What a Minibinder Needs at a Rieske Domain Surface

The target is a Rieske domain-containing protein from the Cyanobacteriota/Melainabacteria group. The binder is an 85-residue minibinder that meets it with two helices. The site poses a mixed chemical problem. Oily residues (Val55, Pro67, Trp74, Pro100, Leu101) lie among charged ones (Arg57, Asp60, Glu97, Arg99), and the backbone from Ala62 to Val65 offers hydrogen bonds. A binder must bury grease and match charge in the same small space.

Everything here is computed, not measured: each effect comes from comparing how a structure prediction model scores the interfaces. Whether any of these designs really binds is unknown.

Target sequence: MKPDPTHVSASPTPLSRREFLISLALWSGWGGLGLALLEALRVPAYQPAERRVEVGRPQDIAAGVTPLPLYQAWLVRNQHGFYALKAVCPHLGCPPEWRPLQSQFVCPCHDSRFDREGGLRQGPALRALERYEIQLNQSGNLVLNLDRSYRRENGGWQLPGAFVSWPA
Starting binder sequence: DEEIKKIVKEFLKEQKPLVKKLKKVIKKAKKQKKNREKFLLNKPEIQYIFHNIVLRTALMVRELIREGNEELAIEVIIKVIKMLQ

A model of the two together, with the target as the first chain:
């Protein structure tokens, strides 16, 4: 029977209340399945262990600048201790090279220059070199954390993890 | 030119105690033949000393060659080799 708009009893013949409730329950089931699928596809943020590498005992490291090419780093010993410079130029990421005759790092890509401390001497870089976190472990070895570094410009070089006093 | 020679002289002075330490470690290894595997596990100490001597010397030699000071570069190589003997 086709609904007649003038017919007083012509409420639409929608789903009965039972059919409506069953439909609602089925939709809530599909919604629950959808949420369960989204949660199953939701992978916890992967956070790998930080890369910590032993780079030597303090007594085995000469004064001055020691290359650590495997870690893209320069280990520097001065009269007060140790810090590790990240060999990544803050301009575009090229590896600065230590020039012992000039007592400076020089980026081969655009000639940015940095002093022995990693401080900016000449652009186009606009920041100092970053310093890796460095620690002395219980076995007496210097350890770099390759996944944590500090910027000079926000005070990071003054943090305890940016330097190892030696002798302590 | 005199400043470069001063820098090289100080560099060579810095290498002497490291070479001495390397020889000491090698001498200990020859005495500890029955603990060969344990001494080989002590490789990182030898590698760190090797890094300080060899890679720093290579950087100095390269920079001396770049500055056109090939005679001083050869002198540095010879002096470091003589220290290791």
């Amino acid at each position: 029977m086709k609904p007649d708009p003038t017919h007083v009893s012509a409420s639409p013949t929608p789903l009965s209340r039972r059919e409506f409730l069953i439909s609602l329950a089925l939709w809530s089931g599909w919604g629950g399945l959808g949420l369960a699928l989204l949660e199953a596809l939701r992978v916890p943020a992967y956070q790998p262990a930080e890369r910590r590498v032993e780079v030597g005992r303090p007594q085995d490291i000469a004064a001055g600048v020691t290359p650590l090419p495997l870690y893209q780093a320069w280990l520097v010993r001065n009269q007060h201790g140790f810090y590790a410079l990240k060999a990544v130029c803050p301009h575009l990421g090229c590896p600065p090279e230590w020039r012992p005759l000039q007592s400076q790092f020089v980026c081969p890509c655009h000639d940015s220059r940095f002093d022995r401390e990693g401080g900016l001497r000449q652009g186009p870089a606009l920041r100092a070199l970053e310093r890796y976190e460095i620690q002395l472990n219980q076995s007496g070895n210097l350890v770099l954390n390759l996944d944590r570094s500090y910027r000079r410009e926000n005070g990071g070089w003054q943090l305890p993890g940016a330097f190892v006093s030696w002798p302590a | 030119d005199e400043e470069i020679k001063k820098i090289v002289k100080e560099f060579l002075k810095e290498q002497k105690p490291l070479v001495k330490k390397l020889k000491k470690v090698i001498k200990k290894a020859k005495k500890q033949k029955k603990n060969r595997e344990k001494f080989l596990l002590n490789k990182p100490e030898i590698q760190y000393i090797f890094h300080n001597i060899v890679l720093r010397t290579a950087l100095m030699v390269r920079e001396l060659i770049r500055e056109g000071n090939e005679e001083l570069a050869i002198e540095v190589i010879i002096k470091v080799i003589k220290m290791l003997q």

In the starting design, helix 1 of the binder lays Leu18 on the target's Ala62 and pairs Lys21 with Asp60. Helix 2 does most of the work, from Glu45 near the target's Arg57 to Glu67 near Leu101. Each step below changes the current lead, and a mutation is carried forward only if the prediction improves.

1. Would you expect p.Leu18Val, on helix 1, to help this binder engage the target?
Result: Yes, it should help, and by a large predicted margin, so valine stays. Leu18 touches only the target's Ala62, whereas Val18 reaches Asp60, Ile61 and Ala62. Nearby, binder Glu14 gains contact with Ala63, though Arg66 gives up its salt bridge with Glu97. A likely reason is size: the smaller side chain may let the helix settle closer.

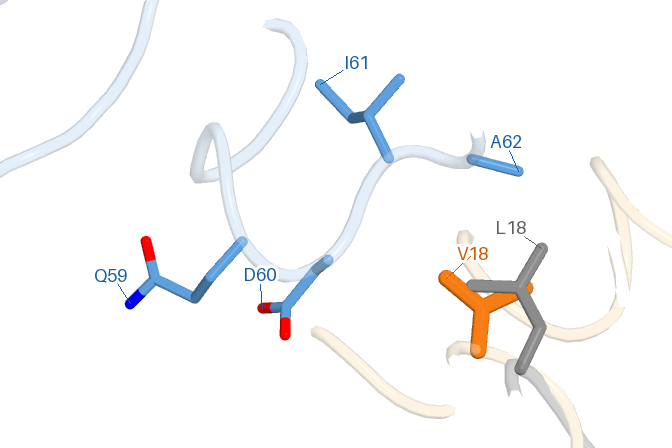
Close-up of p.Leu18Val, with the old side chain gray, the new one orange, and target residues Gln59, Asp60, Ile61 and Ala62 blue. Here and below, any dashes link polar atoms that lie close in one sampled model; some don't hold up in repeat predictions, and the text doesn't count them.

2. Would you keep the p.Arg56Lys/p.Glu63Asn variant, changed twice on helix 2, or drop it?
Result: Drop it; predicted binding suffers badly. In the current lead, binder Arg56 hydrogen-bonds to Thr66 and to the backbone of Ala62, Ala63 and Val65, while Glu63 forms a salt bridge with Arg99. In the variant, neither new side chain is placed reliably. Lysine keeps the charge but has fewer hydrogen-bonding groups than arginine, and asparagine has no charge to offer Arg99. The two losses cannot be separated here.

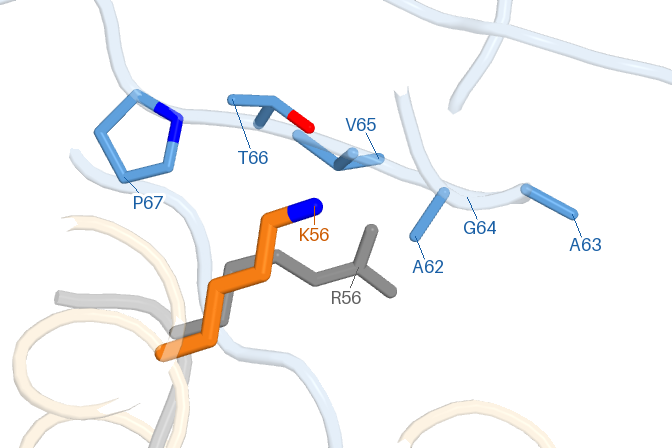
Close-up of p.Arg56Lys, the variant laid onto the earlier design's pose, with target residues Ala62 to Pro67.

3. With p.Lys21Leu, on helix 1, is binding to the target tightened or loosened?
Result: Loosened, by the look of it, and the predicted drop is large. The lead keeps Lys21. That lysine forms a salt bridge with the target's Asp60; Leu21 still rests against Asp60 but cannot pair with it. Val18 also loses its contacts with Asp60 and Ile61. An oily side chain is probably a poor match for a charged aspartate at this spot.

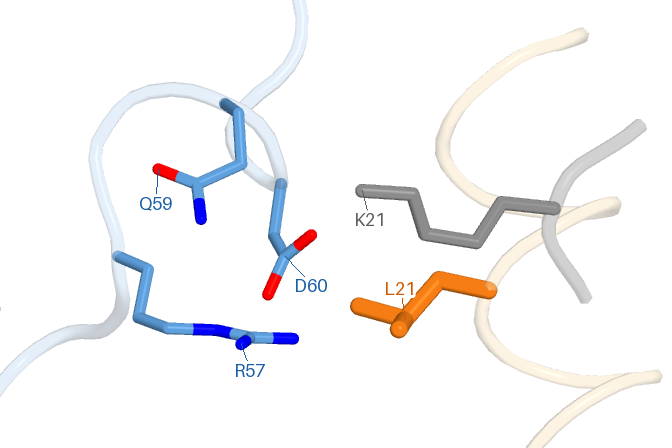
Close-up of p.Lys21Leu, with target residues Arg57, Gln59 and Asp60.

4. Indicate whether p.Ile49Met/p.Glu63Asp, both on helix 2, raises, lowers, or preserves binding to the target.
Result: It lowers predicted binding, plainly though not drastically, and the lead is unchanged. Met49 still touches Asp60, as Ile49 does. Asp63 still touches Arg99, Pro100 and Leu101 and gains a hydrogen bond to the backbone of Leu101, but the salt bridge with Arg99 is gone. Aspartate has the same charge on a shorter side chain, which may explain the lost pairing. Which mutation costs more is not yet clear.

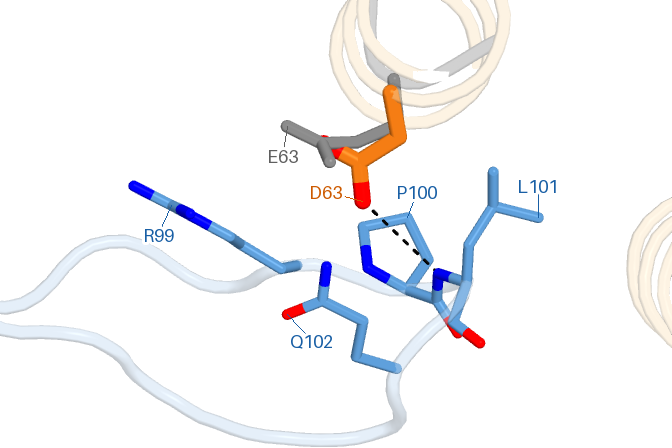
Close-up of p.Glu63Asp, with target residues Arg99, Pro100, Leu101 and Gln102.

5. Does the p.Leu55Ile/p.Arg66Asn variant, altered at two places on helix 2, lose affinity for the target?
Result: Yes, much affinity is lost in the prediction, so both mutations are dropped. Leu55 rests on the target's Pro67 and Pro69, and Arg66 sits near Arg99, a neighbor of like charge. Neither replacement is placed with confidence. Isoleucine is about as oily as leucine, and asparagine removes a repulsion, so the contacts do not explain the size of this fall.

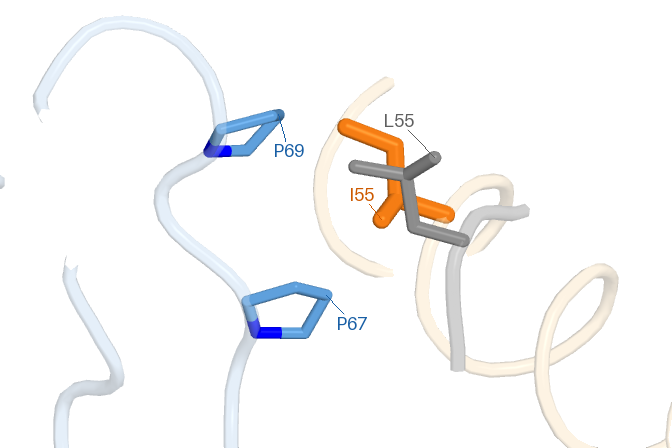
Close-up of p.Leu55Ile, with target residues Pro67 and Pro69.

6. Would you expect p.Glu45Arg/p.Leu55Met, again on helix 2, to help this binder engage the target?
Result: Yes, it should help; the predicted gain is clear, and the pair joins the lead. Glu45 forms a salt bridge with the target's Arg57. Arg45 swaps that for one with Asp60, while still lying against Arg57 despite the like charge. Met55 keeps Pro67 but loses Pro69. Arginine's charge suits Asp60, a plausible source of the gain, yet the two mutations arrive together and neither can claim it.

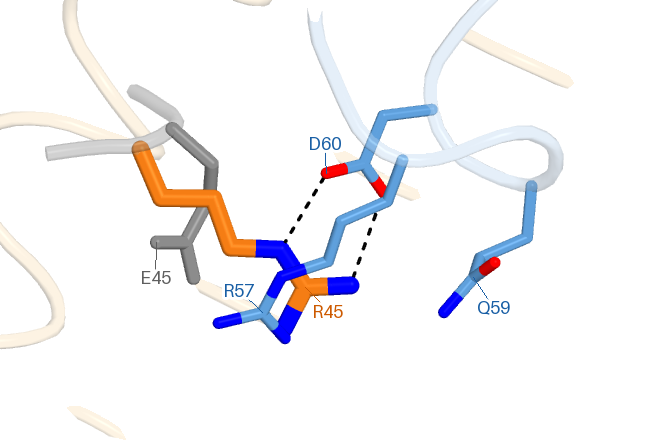
Close-up of p.Glu45Arg, with target residues Arg57, Gln59 and Asp60.

7. Would you keep the p.Glu14Lys/p.Arg66Gln variant, with one mutation on each helix, or drop it?
Result: Drop it; predicted binding suffers heavily. Glu14 and Lys14 both touch the target's Ala63, but the lysine also comes near Arg116, and two positive charges repel, which may be part of the cost. Gln66 makes no lasting contact with the target. Binder Glu63 also loses its salt bridge with Arg99, gaining hydrogen bonds around Leu101 and Gln102 instead.

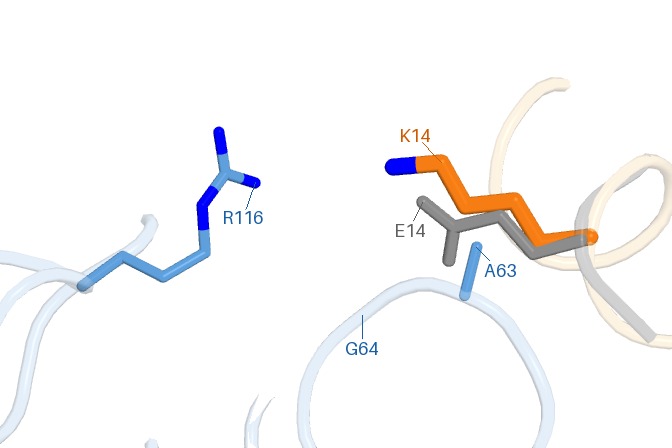
Close-up of p.Glu14Lys, with target residues Ala63, Gly64 and Arg116.

8. With p.Met60Trp/p.Glu67Met, near the far end of helix 2, is binding to the target tightened or loosened?
Result: Loosened, by the look of it, with a large predicted loss; the lead stands. Oddly, both positions keep their partners: residue 60 still meets the target's Pro100 and Leu101, and residue 67 still meets Leu101. The losses lie elsewhere, at Glu14, Val18 and Tyr48. Tryptophan's bulk may push the helices off their best fit, but the contacts alone do not prove it.

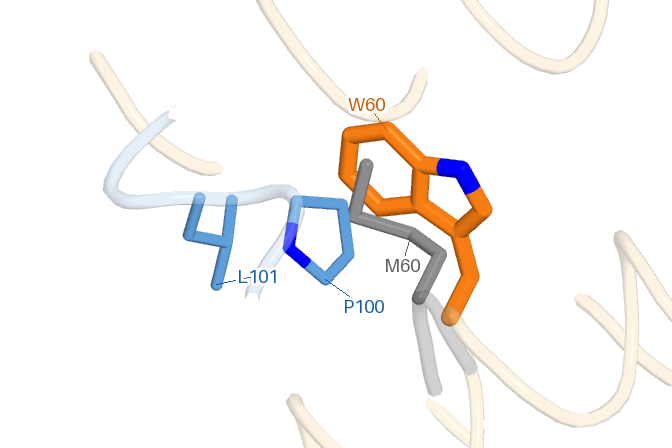
Close-up of p.Met60Trp, with target residues Pro100 and Leu101.

9. Indicate whether p.Lys21Ser/p.Arg45Tyr, one mutation per helix, raises, lowers, or preserves binding to the target.
Result: It preserves predicted binding, so the lead is not replaced. Lys21 has only a marginal hold on Gln59 and Asp60 by now, and Ser21 rests on Asp60. Tyr45 gives up the salt bridge with Asp60 but stays against Arg57. An aromatic ring can lie well against an arginine, which may offset the lost charge pairing.

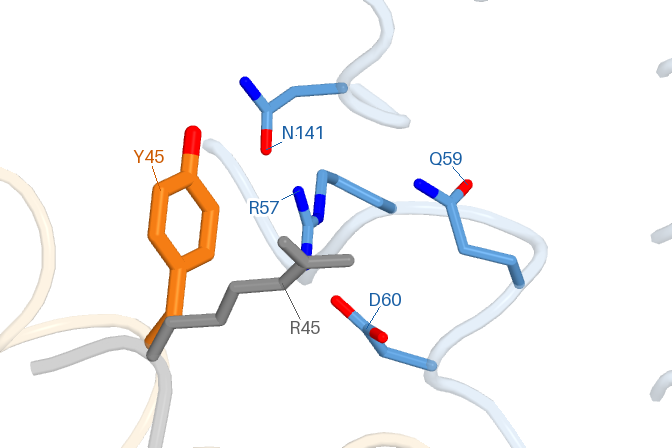
Close-up of p.Arg45Tyr, with target residues Arg57, Gln59, Asp60 and Asn141.

10. Does the p.Arg45Lys/p.Arg56Gln variant, on helix 2, lose affinity for the target?
Result: Yes, a great deal of affinity is lost in the prediction, and the lead keeps both arginines. Arg45 pairs with the target's Asp60; Arg56 touches Ala62 and Thr66 and hydrogen-bonds to the backbone of Ala63 and Val65. Neither replacement is placed reliably. Glutamine is shorter than arginine and uncharged, so it may not cover the same backbone, though Lys45 could share the blame.

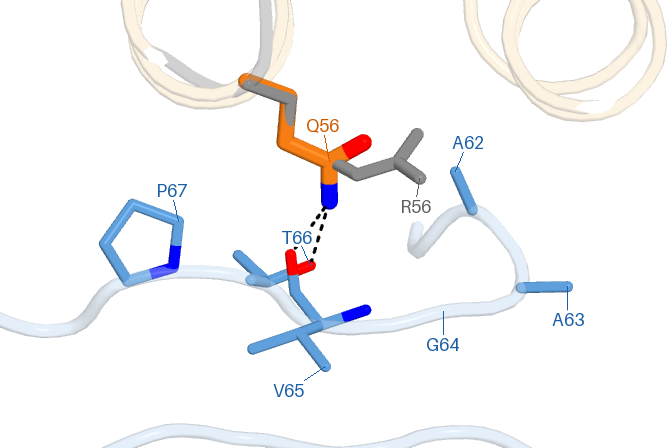
Close-up of p.Arg56Gln, with target residues Ala62 to Pro67.

11. Would you expect p.Ile4Met/p.Leu59Phe, one on each helix, to help this binder engage the target?
Result: No, it should hinder engagement, by a plain but not extreme predicted margin. Neither mutation is kept. Ile4 only grazes the target's Leu101, and Met4 makes no steady contact. Phe59 sits on Pro67 and Trp74 just as Leu59 does, but neighboring Met60 loses Leu101. The larger ring may crowd its surroundings.

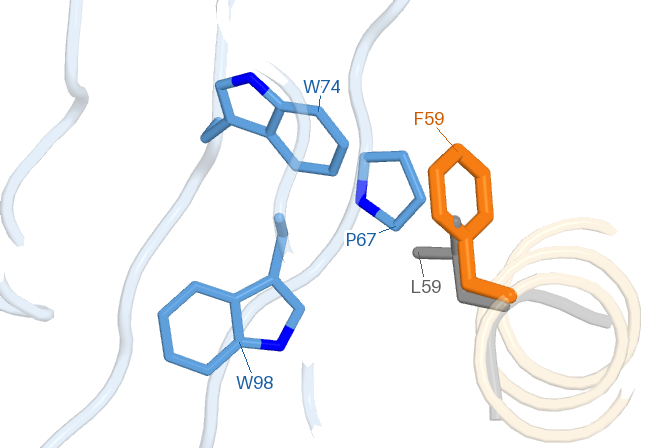
Close-up of p.Leu59Phe, with target residues Pro67, Trp74 and Trp98.

12. Would you keep the p.Ile7Val/p.Met55Ile variant, again one mutation per helix, or drop it?
Result: Either way; predicted binding doesn't shift, and the lead remains as it was. Val7 meets the target's Leu101 as Ile7 does. Ile55 holds Pro67 and adds Pro69, while Leu59 loses Trp74. All of these side chains are oily and similar in size, which fits the flat result.

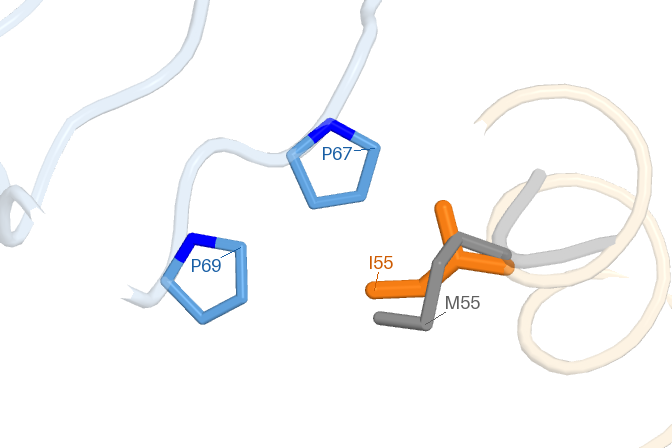
Close-up of p.Met55Ile, with target residues Pro67 and Pro69.

13. With p.Ile49Met/p.Glu63Asn, on helix 2, is binding to the target tightened or loosened?
Result: Loosened, by the look of it, and strongly so in the prediction; the lead holds. Met49 touches Asp60 as before. Asn63 still touches Arg99, Pro100 and Leu101, but its salt bridge with Arg99 is gone, as expected for an uncharged side chain. New pairings by binder Lys21 with Asp60 and Arg66 with Glu97 do not make up for the change.

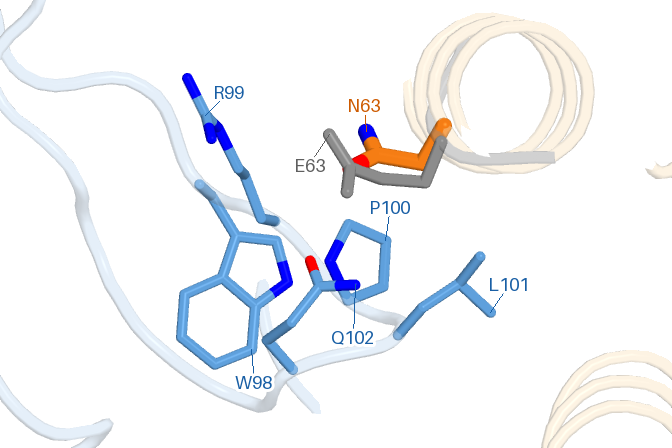
Close-up of p.Glu63Asn, the old binder laid onto the new pose, with target residues Trp98 to Gln102.

14. Indicate whether p.Arg62Lys/p.Glu63Asn, at adjacent positions on helix 2, raises, lowers, or preserves binding to the target.
Result: It lowers predicted binding by a wide margin, and both mutations are dropped. Arg62 forms a salt bridge with the target's Glu97, and Glu63 forms one with Arg99. In the variant neither side chain is placed with confidence. Lysine could still pair with Glu97, but asparagine cannot replace Glu63's charge, so that loss is the easier one to explain.

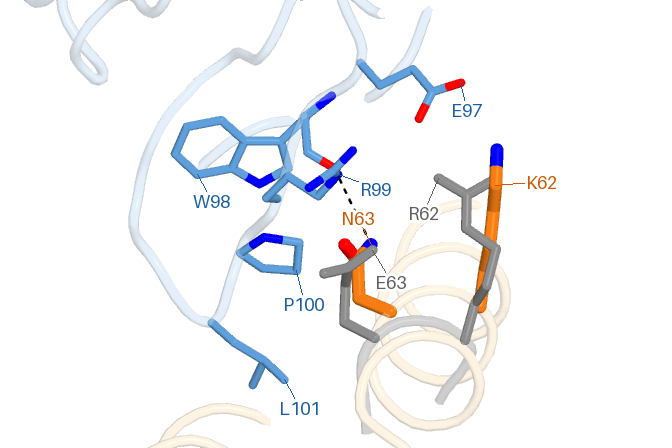
Close-up of p.Arg62Lys/p.Glu63Asn, with target residues Glu97 to Leu101.

15. Does the p.Pro17Arg/p.Tyr48Met variant, with one mutation on each helix, lose affinity for the target?
Result: No, it gains affinity in the prediction, clearly enough to become the current lead. Residue 17 touches nothing on the target before or after. Met48 keeps Val55 but loses Gly56 and the hydrogen bond to Val55's backbone. Meanwhile Glu14 gains Ala62 and a hydrogen bond to the backbone of Ala63. Proline fits poorly inside a helix, so removing it may steady helix 1, but the share of each mutation is unknown.

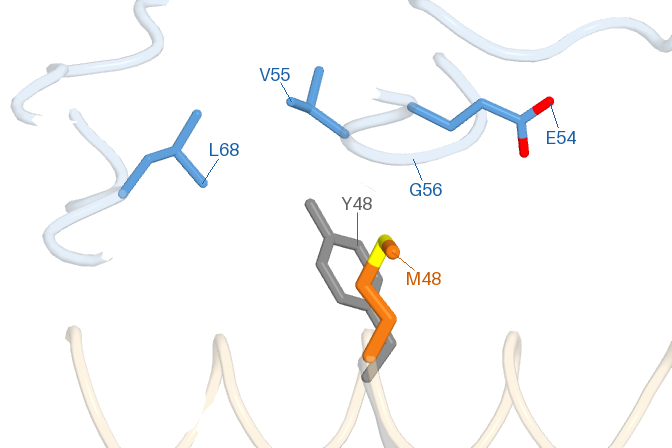
Close-up of p.Tyr48Met, with target residues Glu54, Val55, Gly56 and Leu68.

16. Would you expect p.Ile49Met, alone on helix 2, to help this binder engage the target?
Result: No, predicted engagement seems unaffected, and isoleucine stays. Both side chains rest on the target's Asp60; only Lys21's contact there slips away. One oily side chain replaces another of similar size. This single change also sheds light on steps 4 and 13: if Met49 is neutral, the losses there probably come from altering Glu63.

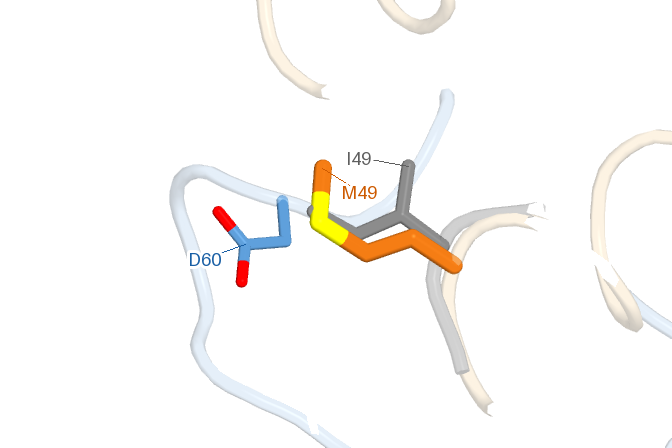
Close-up of p.Ile49Met, with target residue Asp60.

17. Would you keep the p.Ile49Lys/p.Arg56Phe variant, on helix 2, or drop it?
Result: Drop it; predicted binding suffers severely. Arg56 touches the target's Ala62 and Thr66 and hydrogen-bonds to the backbone of Ala63. Neither Lys49 nor Phe56 is placed reliably. Phenylalanine's side chain cannot form those ordinary hydrogen bonds, a likely part of the cost, although Lys49 may add to it.

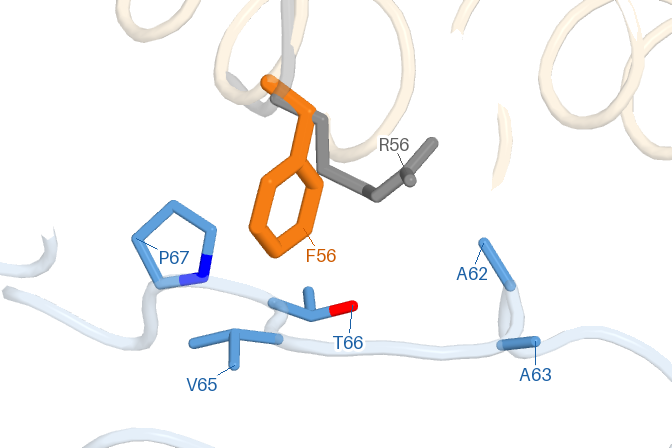
Close-up of p.Arg56Phe, the variant laid onto the earlier design's pose, with target residues Ala62, Ala63, Val65, Thr66 and Pro67.

The best design overall is the one from step 15. It carries p.Pro17Arg/p.Leu18Val/p.Glu45Arg/p.Tyr48Met/p.Leu55Met, and it is predicted to be far better than the start.

Final binder sequence: DEEIKKIVKEFLKEQKRVVKKLKKVIKKAKKQKKNREKFLLNKPRIQMIFHNIVMRTALMVRELIREGNEELAIEVIIKVIKMLQ

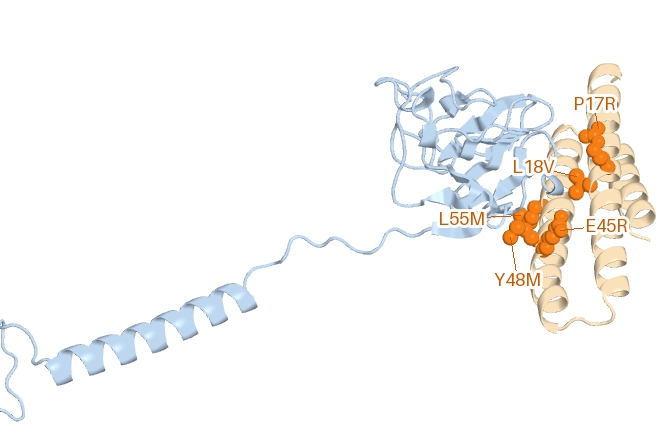
The whole final complex, with the target pale blue, the binder pale orange, and the side chains that differ from the start shown as orange spheres.

What does this target want from a binder? The predictions favor a charged frame around an oily core. Glu63 should stay glutamate, facing Arg99: both asparagine and the shorter aspartate fare worse, always in pairs, but with Met49 shown to be neutral by itself. Arg56 should stay arginine over the Ala62 to Val65 backbone; lysine, glutamine and phenylalanine all come with large losses, though never tested alone. Keeping Arg62 opposite Glu97 and Arg66 near Arg99 is the cautious choice, since their replacements appear only in failing pairs.

Near Asp60, valine at 18 is the clearest single gain. Position 21 seems to prefer a polar side chain to leucine, and position 45 accepts arginine or, alongside Ser21, tyrosine. Positions 7, 49 and 55 want modest oily side chains and tolerate some swaps, although Ile55 also appears in one failing pair. At 59 and 60, leucine and methionine look safer than larger aromatic rings. Above all, avoid trading away a charge that has a partner on the target, and do not assume that a preserved contact means preserved binding.